The surface covered by this binder brings together an exposed phenylalanine, a serine- and proline-containing stretch, and flanking patches of charged side chains. It belongs to a bacterial GFA family protein, and the sequence here may be a single domain of it.

Target sequence: MILGSCLCGLVKYQSDMLVGPIIFCHCSFCRKSSSSSFSSNSIVDKDTFKVVEGEEYIQTYESSPGKVRHFCSNCHTQLFHSKEGVDKITLKLGTVDTITQDISGLEKFHINCESDRVLTQYENLPKYELGKK

Starting design, a 94-residue minibinder: GDQERIEKIAKYVGNPEYADIVLYHFVWLIHNMAKNKDEKLYDRIVELLKKAKNKYVYRQARNHAEEYLSWDYIDKEIGQRMIKELDKLIEELN

The predicted pose of the binder on its target:
């Protein structure tokens, strides 16, 4: 079971499970549409995916031909994107609230790293459970 | 439309600081050209790509075209021809 939502909570979705790897994409389309150094993604089967609340608050943007990004019209959170004629939905993993699937065995990797605009390495950085003291 | 995208590319194509803007419009033009088998637009795209002289733009445009081919979203023959042209341009910058 996967449950997710936008920042303000107006849009909520559900799905069954991740059926692909966890992918961190640094391409300019992902960076700019997510306002982040990379987007965190995985896929679900389209027939298991449902917007369960606030479908009327979803706005779309076709960022490249056939690829449509879905946002909350109020808080502008990008929740997922879809491809025309493709039976998969790409979830923006930052919007996941609950996942009961054991995801420890899923492959994870970065793509389009040549497109990155942050000059620092991401791995092996100091980690603070709260703000830096 | 396509003509507006061509003008946007032409405005910025010589400046690597605007490569992401230029790439965005190339991705749309390459798709539209390959979907419609538009040989005139093909030639215009190649002309603009040569002015870009930017390996990042070439590699990213190539990657998007490959995705569209694997997705069966564009014409195979002209799409493969565009990829071959991008490969040639990449090699020429080495």
């Amino acid at each position: 079971m996967i449950l997710g939502s936008c920042l303000c909570g107006l849009v909520k979705y559900q799905s069954d499970m991740l059926v692909g790897p966890i992918i961190f994409c640094h391409c300019s389309f992902c960076r700019k549409s997510s306002s982040s150094s990379f987007s965190s993604n995985s896929i679900v089967d389209k027939d298991t995916f449902k917007v369960v609340e606030g479908e009327e608050y979803i706005q779309t943007y076709e960022s490249s031909p056939g690829k449509v990004r879905h946002f909350c019209s109020n808080c502008h959170t990008q929740l997922f994107h879809s491809k025309e004629g493709v039976d998969k939905i790409t979830l923006k993993l930052g919007t996941v609230d609950t996942i009961t699937q054991d995801i420890s065995g899923l492959e994870k990797f970065h793509i389009n790293c040549e497109s990155d605009r942050v000059l620092t390495q991401y791995e092996n950085l100091p980690k603070y459970e709260l703000g830096k003291k | 439309g396509d003509q507006e995208r061509i003008e946007k590319i032409a405005k910025y194509v010589g400046n690597p600081e605007y490569a992401d803007i230029v790439l965005y419009h190339f991705v749309w033009l390459i798709h539209n050209m390959a979907k419609n088998k538009d040989e005139k637009l093909y030639d215009r795209i190649v002309e603009l790509l040569k002015k870009a002289k930017n390996k990042y733009v070439y590699r990213q445009a190539r990657n998007h075209a490959e995705e569209y081919l694997s997705w069966d979203y564009i014409d195979k023959e002209i799409g493969q021809r565009m990829i071959k042209e991008l490969d040639k341009l990449i090699e020429e910058l080495n």

All structures and binding outcomes here are computed predictions, with nothing measured in an assay.

The binder uses two helices. From helix 2, Tyr24 and Val27 lie against target Phe29, Trp28 follows the target from Glu62 to Pro65, and Asp20 pairs with target Arg31 and Arg117. Helix 4 runs from target Glu114 to the region around target Lys83. Each mutant is compared with the template, the best design so far, and a substitution is carried forward only if it improves on that template.

The mutant p.Tyr68Leu is a poorer predicted binder than the starting design. Binder Tyr68, on helix 4, rests on target Pro65 and hydrogen-bonds to its backbone. Leucine still touches the proline but has no hydroxyl to donate. Other helix 4 contacts also lapse, including the salt bridge from binder Glu67 to target Lys67, which suggests that the tyrosine helps seat the whole helix.

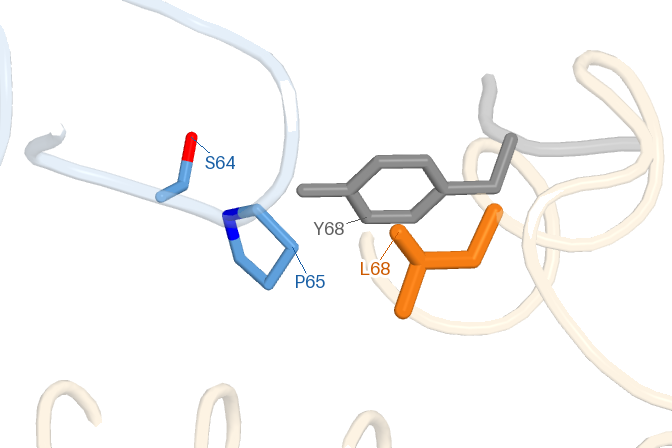
The substitution p.Tyr68Leu, with the old side chain in gray, the new one in orange, and target Ser64 and Pro65 in blue. These views use one predicted model apiece and draw its polar contacts as dashes; a bond that most other predictions lack is treated as absent in the text.

On helix 2, p.Asp20Val is predicted to be damaging. Valine preserves the packing against target Ser28 and Lys32, but a hydrocarbon cannot replace aspartate's salt bridges to target Arg31 and Arg117. Binder Trp28 also loses its hydrogen bond to the backbone of target Ser63. The likeliest cost is leaving a basic patch without its countercharge.

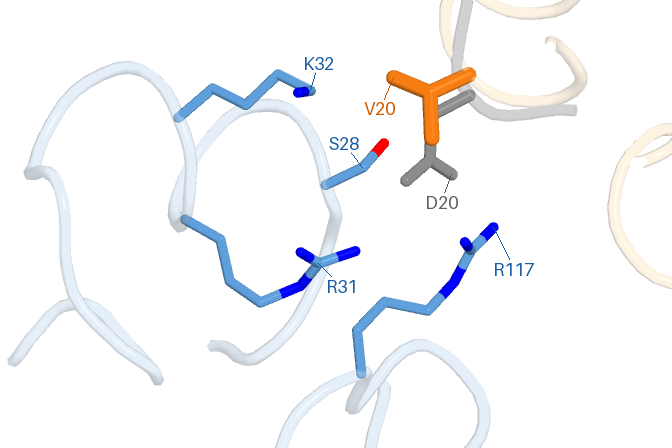
The substitution p.Asp20Val among target Ser28, Arg31, Lys32 and Arg117.

With p.His31Glu, the design is expected to be a stronger binder, and this mutant becomes the template. Histidine and glutamate at this helix 2 position both lie against target Pro65, and the only difference elsewhere is that binder Asp20 stops touching target Lys32. The contacts do not explain the gain.

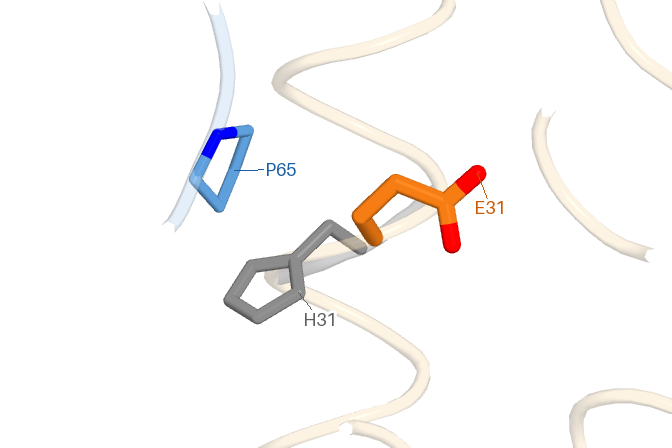
The substitution p.His31Glu beside target Pro65.

Made on the Glu31 template, p.Asp20Lys is predicted to be severely damaging. Aspartate touches target Ser28 and pairs with target Arg31 and Arg117, whereas lysine finds no consistent partner, and the binder docks differently. Repulsion between the new positive charge and the arginines is a reasonable explanation.

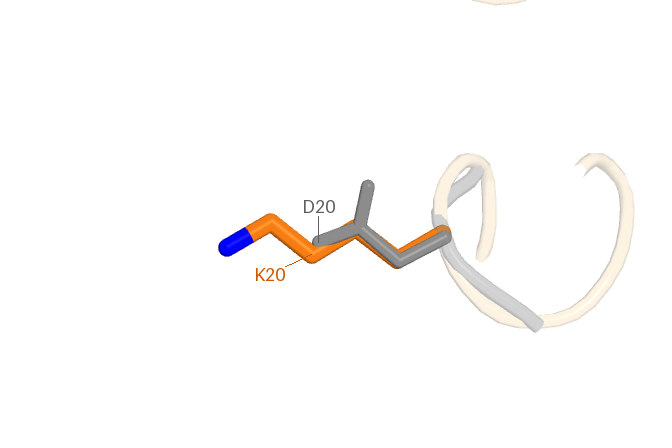
The substitution p.Asp20Lys, with the old binder laid onto the new pose and no target residue near enough to draw.

The mutant p.Trp71Tyr is a much poorer predicted binder. At the end of helix 4, tryptophan spreads over target Gly66, Lys67, Lys83, Glu84 and Val86, and hydrogen-bonds to the Glu84 backbone. Tyrosine reaches only Lys83, with which it forms a hydrogen bond, and Val86. A new salt bridge from binder Lys35 to target Glu84 does not compensate. Being aromatic is apparently insufficient here: the breadth of the indole and its backbone bond seem to matter.

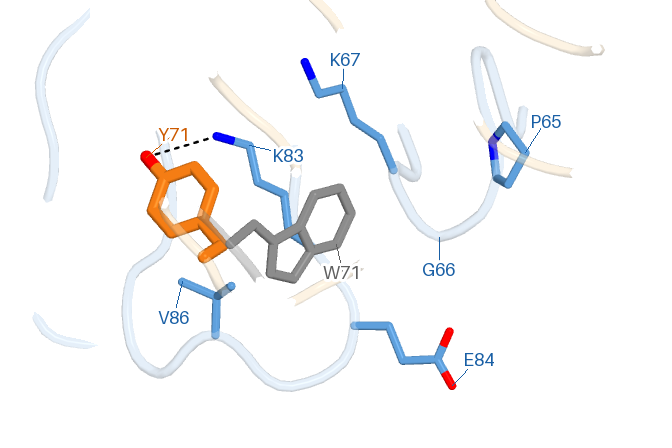
The substitution p.Trp71Tyr with target Gly66, Lys67, Lys83, Glu84 and Val86.

A far weaker binder is expected from p.Tyr68Ile. In this template, binder Tyr68 hydrogen-bonds to target Ser64 as well as to the backbone of target Pro65, against which it rests. The mutant cannot be placed reliably on the target, so it offers no new contacts to interpret. Isoleucine, like leucine, lacks the ring and hydroxyl, and its branched beta carbon may also suit the helix less well.

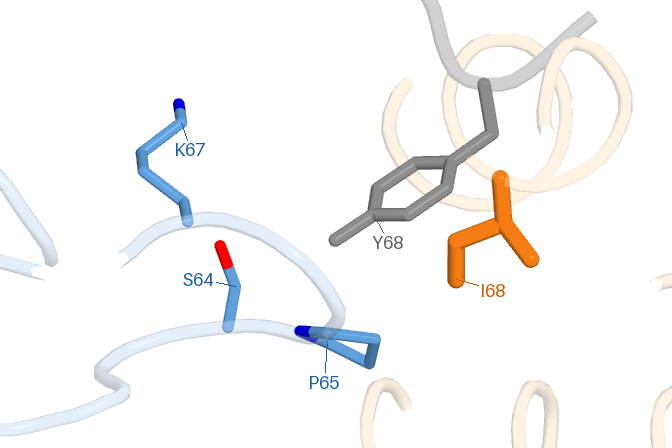
The substitution p.Tyr68Ile near target Ser64, Pro65 and Lys67.

The substitution p.Asp20Asn is predicted to be highly damaging. Asparagine stays against target Ser28 and even hydrogen-bonds to it, but the salt bridges to target Arg31 and Arg117 are gone. Because an amide has nearly the shape of a carboxylate, this comparison points to charge as the main contribution of binder Asp20.

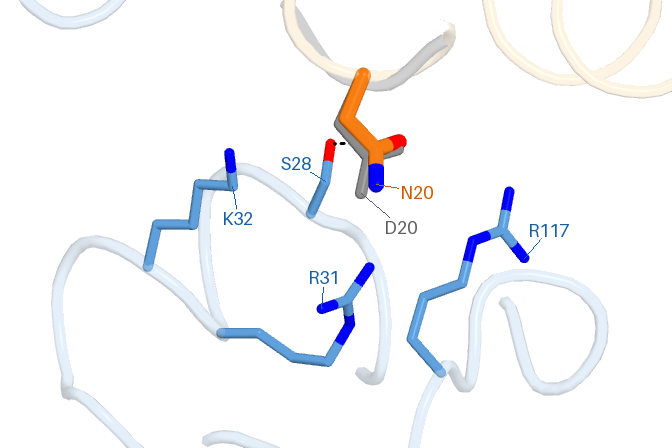
The substitution p.Asp20Asn with target Ser28, Arg31, Lys32 and Arg117.

On helix 4, p.Arg59Tyr gives a far poorer predicted binder. The binder's arginine lies along target Glu114 and forms a salt bridge with it. With tyrosine, no dependable docking arrangement emerges. A rigid, neutral ring is presumably a poor replacement for a flexible cation facing a carboxylate.

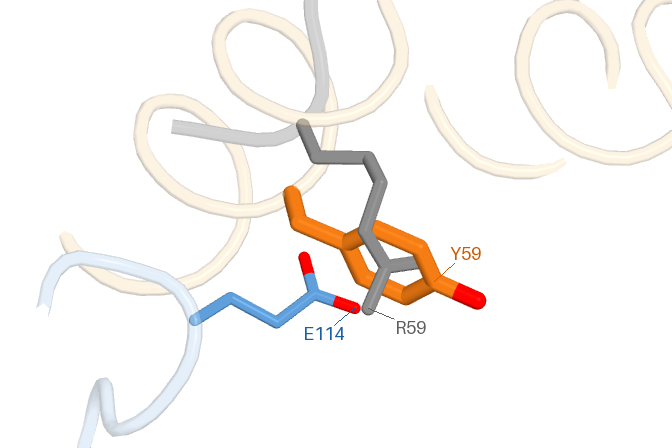
The substitution p.Arg59Tyr beside target Glu114.

The mutant p.Trp28Asn is expected to be a much weaker binder. On helix 2, tryptophan covers target Glu62, Ser63, Ser64 and Pro65 and hydrogen-bonds to the Ser63 backbone. Asparagine retains that bond but lies against Ser64 alone, and binder Arg59 loses its packing against target Glu114. Since the hydrogen bond survives, the lost surface coverage is the probable cause.

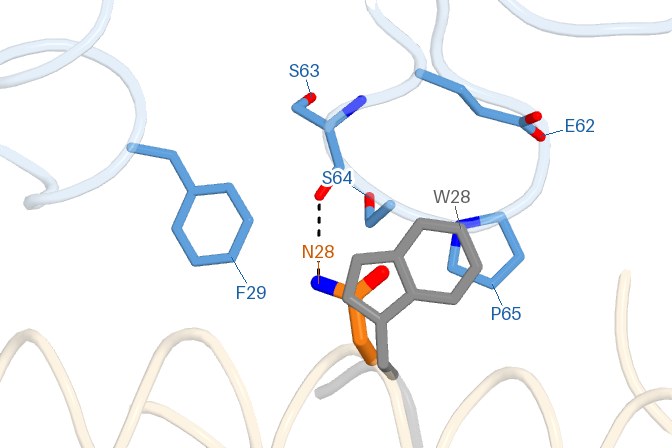
The substitution p.Trp28Asn with target Phe29 and the stretch from Glu62 to Pro65.

Back at binder position 31, p.Glu31Met is predicted to be advantageous, and the template now carries Met31. Methionine rests on target Pro65, just as glutamate and histidine do. Its flexible, nonpolar chain may suit the proline ring better, but that would not account for glutamate outperforming histidine. Both replacements favor helices more than histidine does, which may contribute, though the contacts leave the order unexplained.

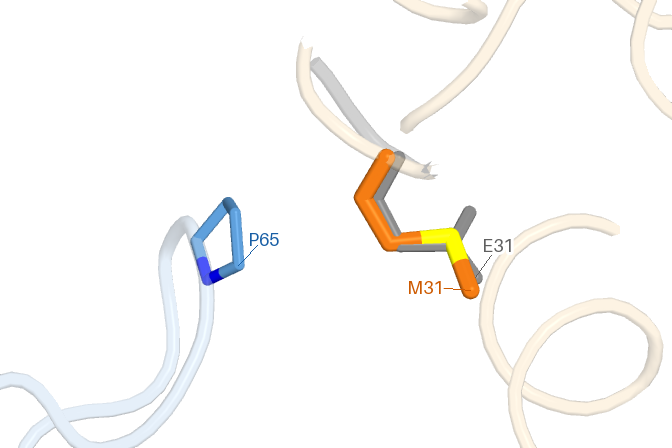
The substitution p.Glu31Met next to target Pro65.

Against the Met31 template, p.Asp20Tyr is a poorer predicted binder. Tyrosine keeps the contact with target Ser28 and Lys32, leans on target Arg117, and exchanges the salt bridges to target Arg31 and Arg117 for hydrogen bonds. Nearby, binder Tyr56 moves its hydrogen bond from target Arg117 to Ser115. Even a well-connected neutral residue seems unable to stand in for the negative charge.

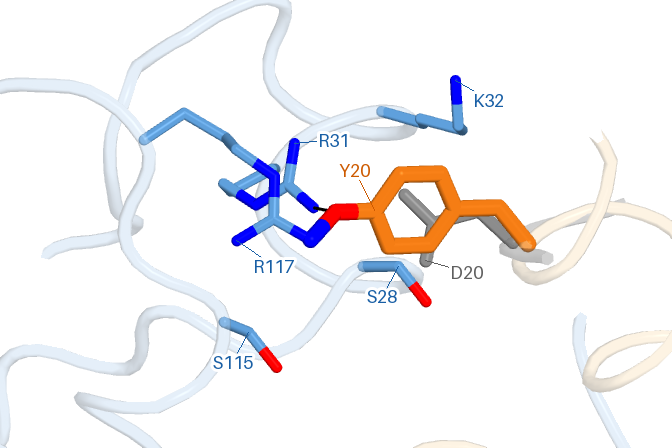
The substitution p.Asp20Tyr among target Ser28, Arg31, Lys32, Ser115 and Arg117.

In the loop after helix 4, p.Tyr73Val is expected to yield a weaker binder. The binder's tyrosine lies across target Pro65, Gly66 and Glu84, while valine makes no lasting contact with the target. It is probably too short to span the gap.

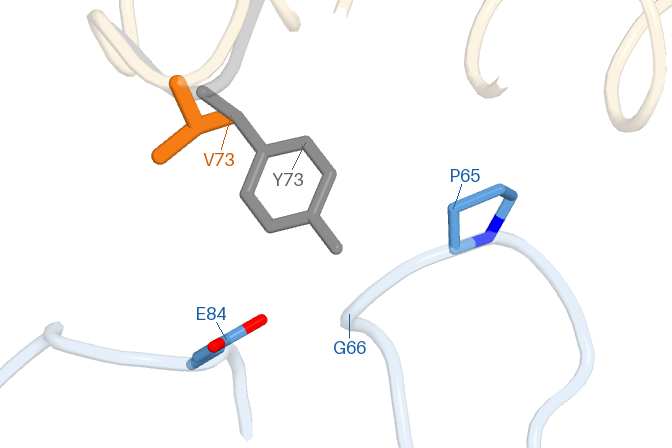
The substitution p.Tyr73Val with target Pro65, Gly66 and Glu84.

The substitution p.Trp71Asp is predicted to be damaging. Aspartate forms a salt bridge with target Lys83 and touches Val86, but gives up tryptophan's packing on target Gly66 and Glu84 and its bond to the Glu84 backbone. Binder Tyr73 gains hydrogen bonds to those vacated residues, while binder Tyr56 loses its bond to target Arg117. As with tyrosine at position 71, new polar contacts do not appear to repay the loss of the indole.

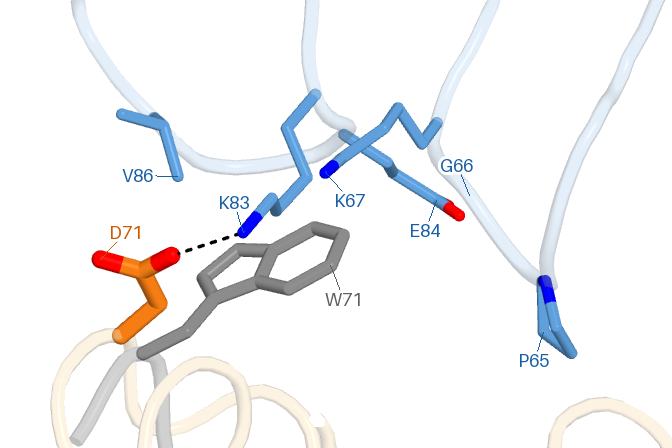
The substitution p.Trp71Asp near target Gly66, Lys83, Glu84 and Val86.

The substitution p.Asn32Gln is predicted to be tolerated, with essentially no change, so the template keeps Asn32. Either amide at this helix 2 position only grazes target Pro65. Elsewhere, binder Tyr73 gains a hydrogen bond to target Glu84, and binder Tyr56 loses its bond to target Arg117. An extra methylene at the rim of the interface seems to matter little.

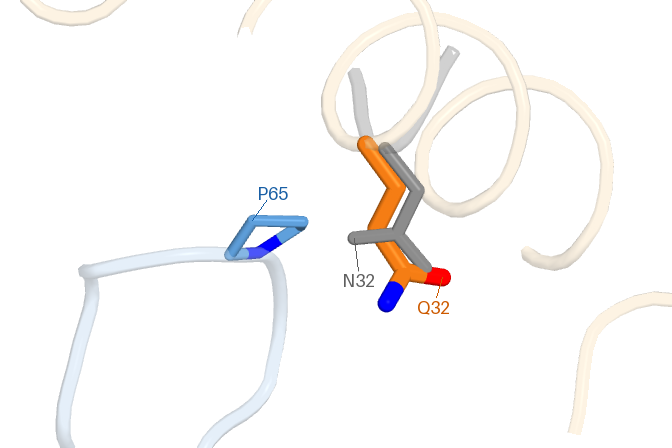
The substitution p.Asn32Gln near target Pro65.

The mutant p.Tyr73Phe is a comparable predicted binder, and the template again stays as it is. Phenylalanine covers target Pro65, Gly66 and Glu84 as tyrosine does. Read alongside the valine mutant, this suggests that the ring does the work at this loop position and the hydroxyl is dispensable.

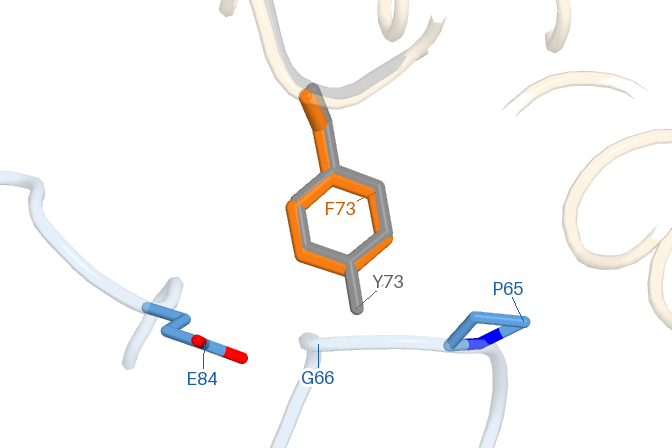
The substitution p.Tyr73Phe beside target Pro65, Gly66 and Glu84.

A weaker binder is expected with p.Arg59Met. Methionine is long and flexible like arginine, yet it forms no salt bridge and only brushes target Glu114. An added hydrogen bond from binder Tyr73 to target Glu84 does not offset this. Both replacements at binder position 59 remove the positive charge, which is the simplest explanation for their shared direction.

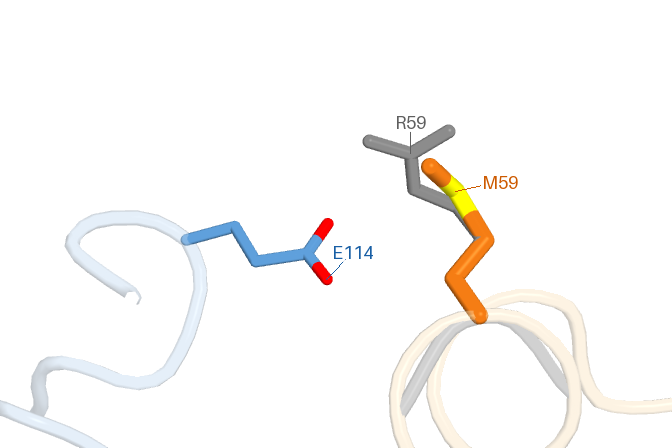
The substitution p.Arg59Met with target Glu114.

On helix 2, p.Val27Ser is predicted to be severely damaging. Binder Val27 sits against target Phe29, which binder Tyr24 and His64 also contact. The serine mutant has no trustworthy placement on the target. A small polar side chain would plausibly leave the phenyl ring poorly covered and weaken this hydrophobic cluster.

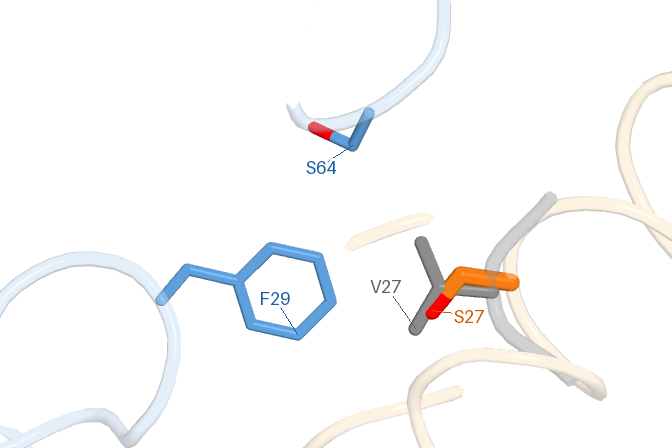
The substitution p.Val27Ser near target Phe29 and Ser64.

At the same position, p.Val27Leu gives a much poorer predicted binder. Leucine still meets target Phe29, but binder Trp28 loses both its packing and its backbone hydrogen bond at target Ser63, and binder Tyr56 loses its bond to target Arg117. Binder Trp71 newly touches target Pro65. The larger side chain may wedge the surfaces out of register, so the site appears to select for size as well as hydrophobicity.

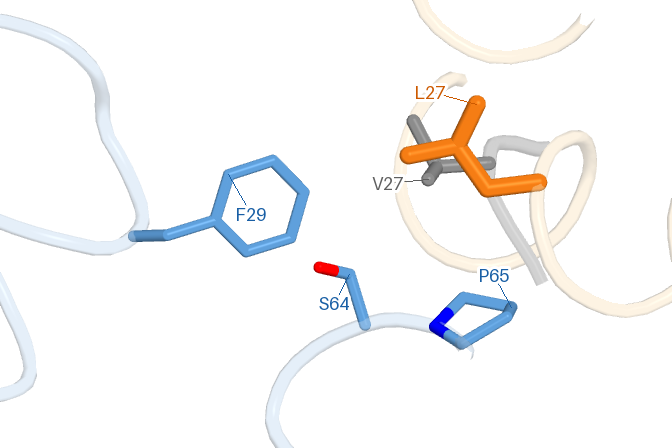
The substitution p.Val27Leu with target Phe29, Ser64 and Pro65.

Repeated on the Met31 template, p.Trp28Asn is expected to make a weaker binder. Asparagine again holds the backbone of target Ser63 and touches Ser64, while surrendering the rest of tryptophan's coverage from Glu62 to Pro65. Binder Tyr73 gains a hydrogen bond to target Glu84. The penalty is milder than on the Glu31 template, but both results suggest that the large ring is needed.

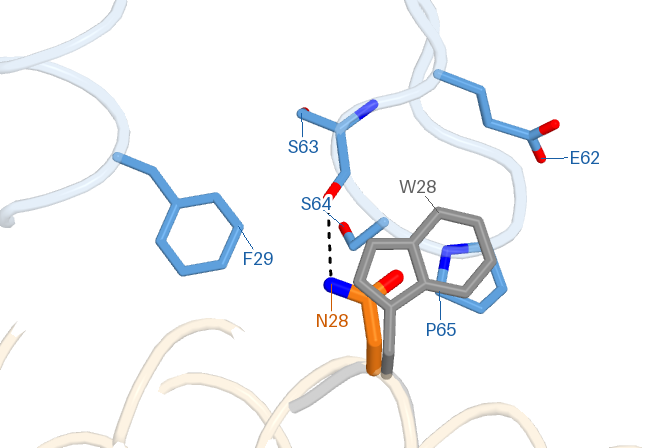
The substitution p.Trp28Asn beside target Phe29, Glu62, Ser63, Ser64 and Pro65.

The best design overall is the Met31 template, which differs from the start only by p.His31Met, reached by way of glutamate. It is a far better predicted binder than the starting design, and its interface is modelled with confidence.

Final sequence: GDQERIEKIAKYVGNPEYADIVLYHFVWLIMNMAKNKDEKLYDRIVELLKKAKNKYVYRQARNHAEEYLSWDYIDKEIGQRMIKELDKLIEELN

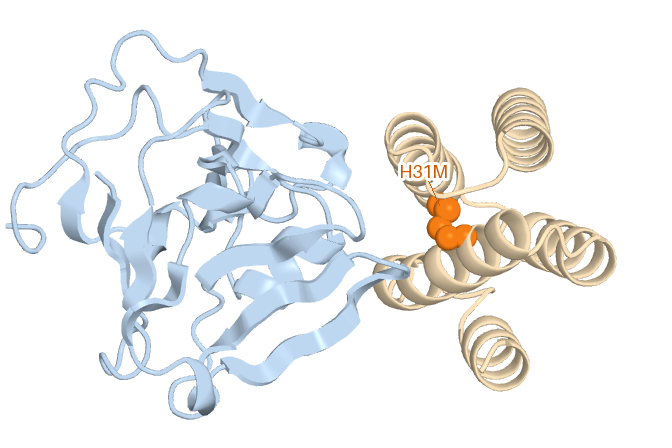
The whole final complex, with the target in pale blue, the binder in pale orange and the p.His31Met side chain as orange spheres.

For this target, the predictions favor a closely fitted nonpolar center with complementary charges around it. Target Phe29 is best served by a compact hydrophobic residue, valine, at binder position 27. The target stretch from Glu62 to Gly66 and the patch around Glu84 favor broad rings on the binder: tryptophan at 28 and 71 and tyrosine at 68, each combining packing with a hydrogen bond to target backbone, and either tyrosine or phenylalanine at 73. Methionine is the best of the residues tried at binder position 31, against target Pro65.

At the edges, the predictions favor a negative binder Asp20 facing target Arg31 and Arg117, and a positive binder Arg59 facing target Glu114. Binder Tyr24, Tyr56, Gln60, Asn63, His64 and Glu67 also contact the target, but their preferences are untested. The changes to avoid are neutralizing either of those charges, reversing the one at position 20, making position 27 polar or larger, and trading the large rings for smaller side chains, even ones that keep a hydrogen bond or add a salt bridge.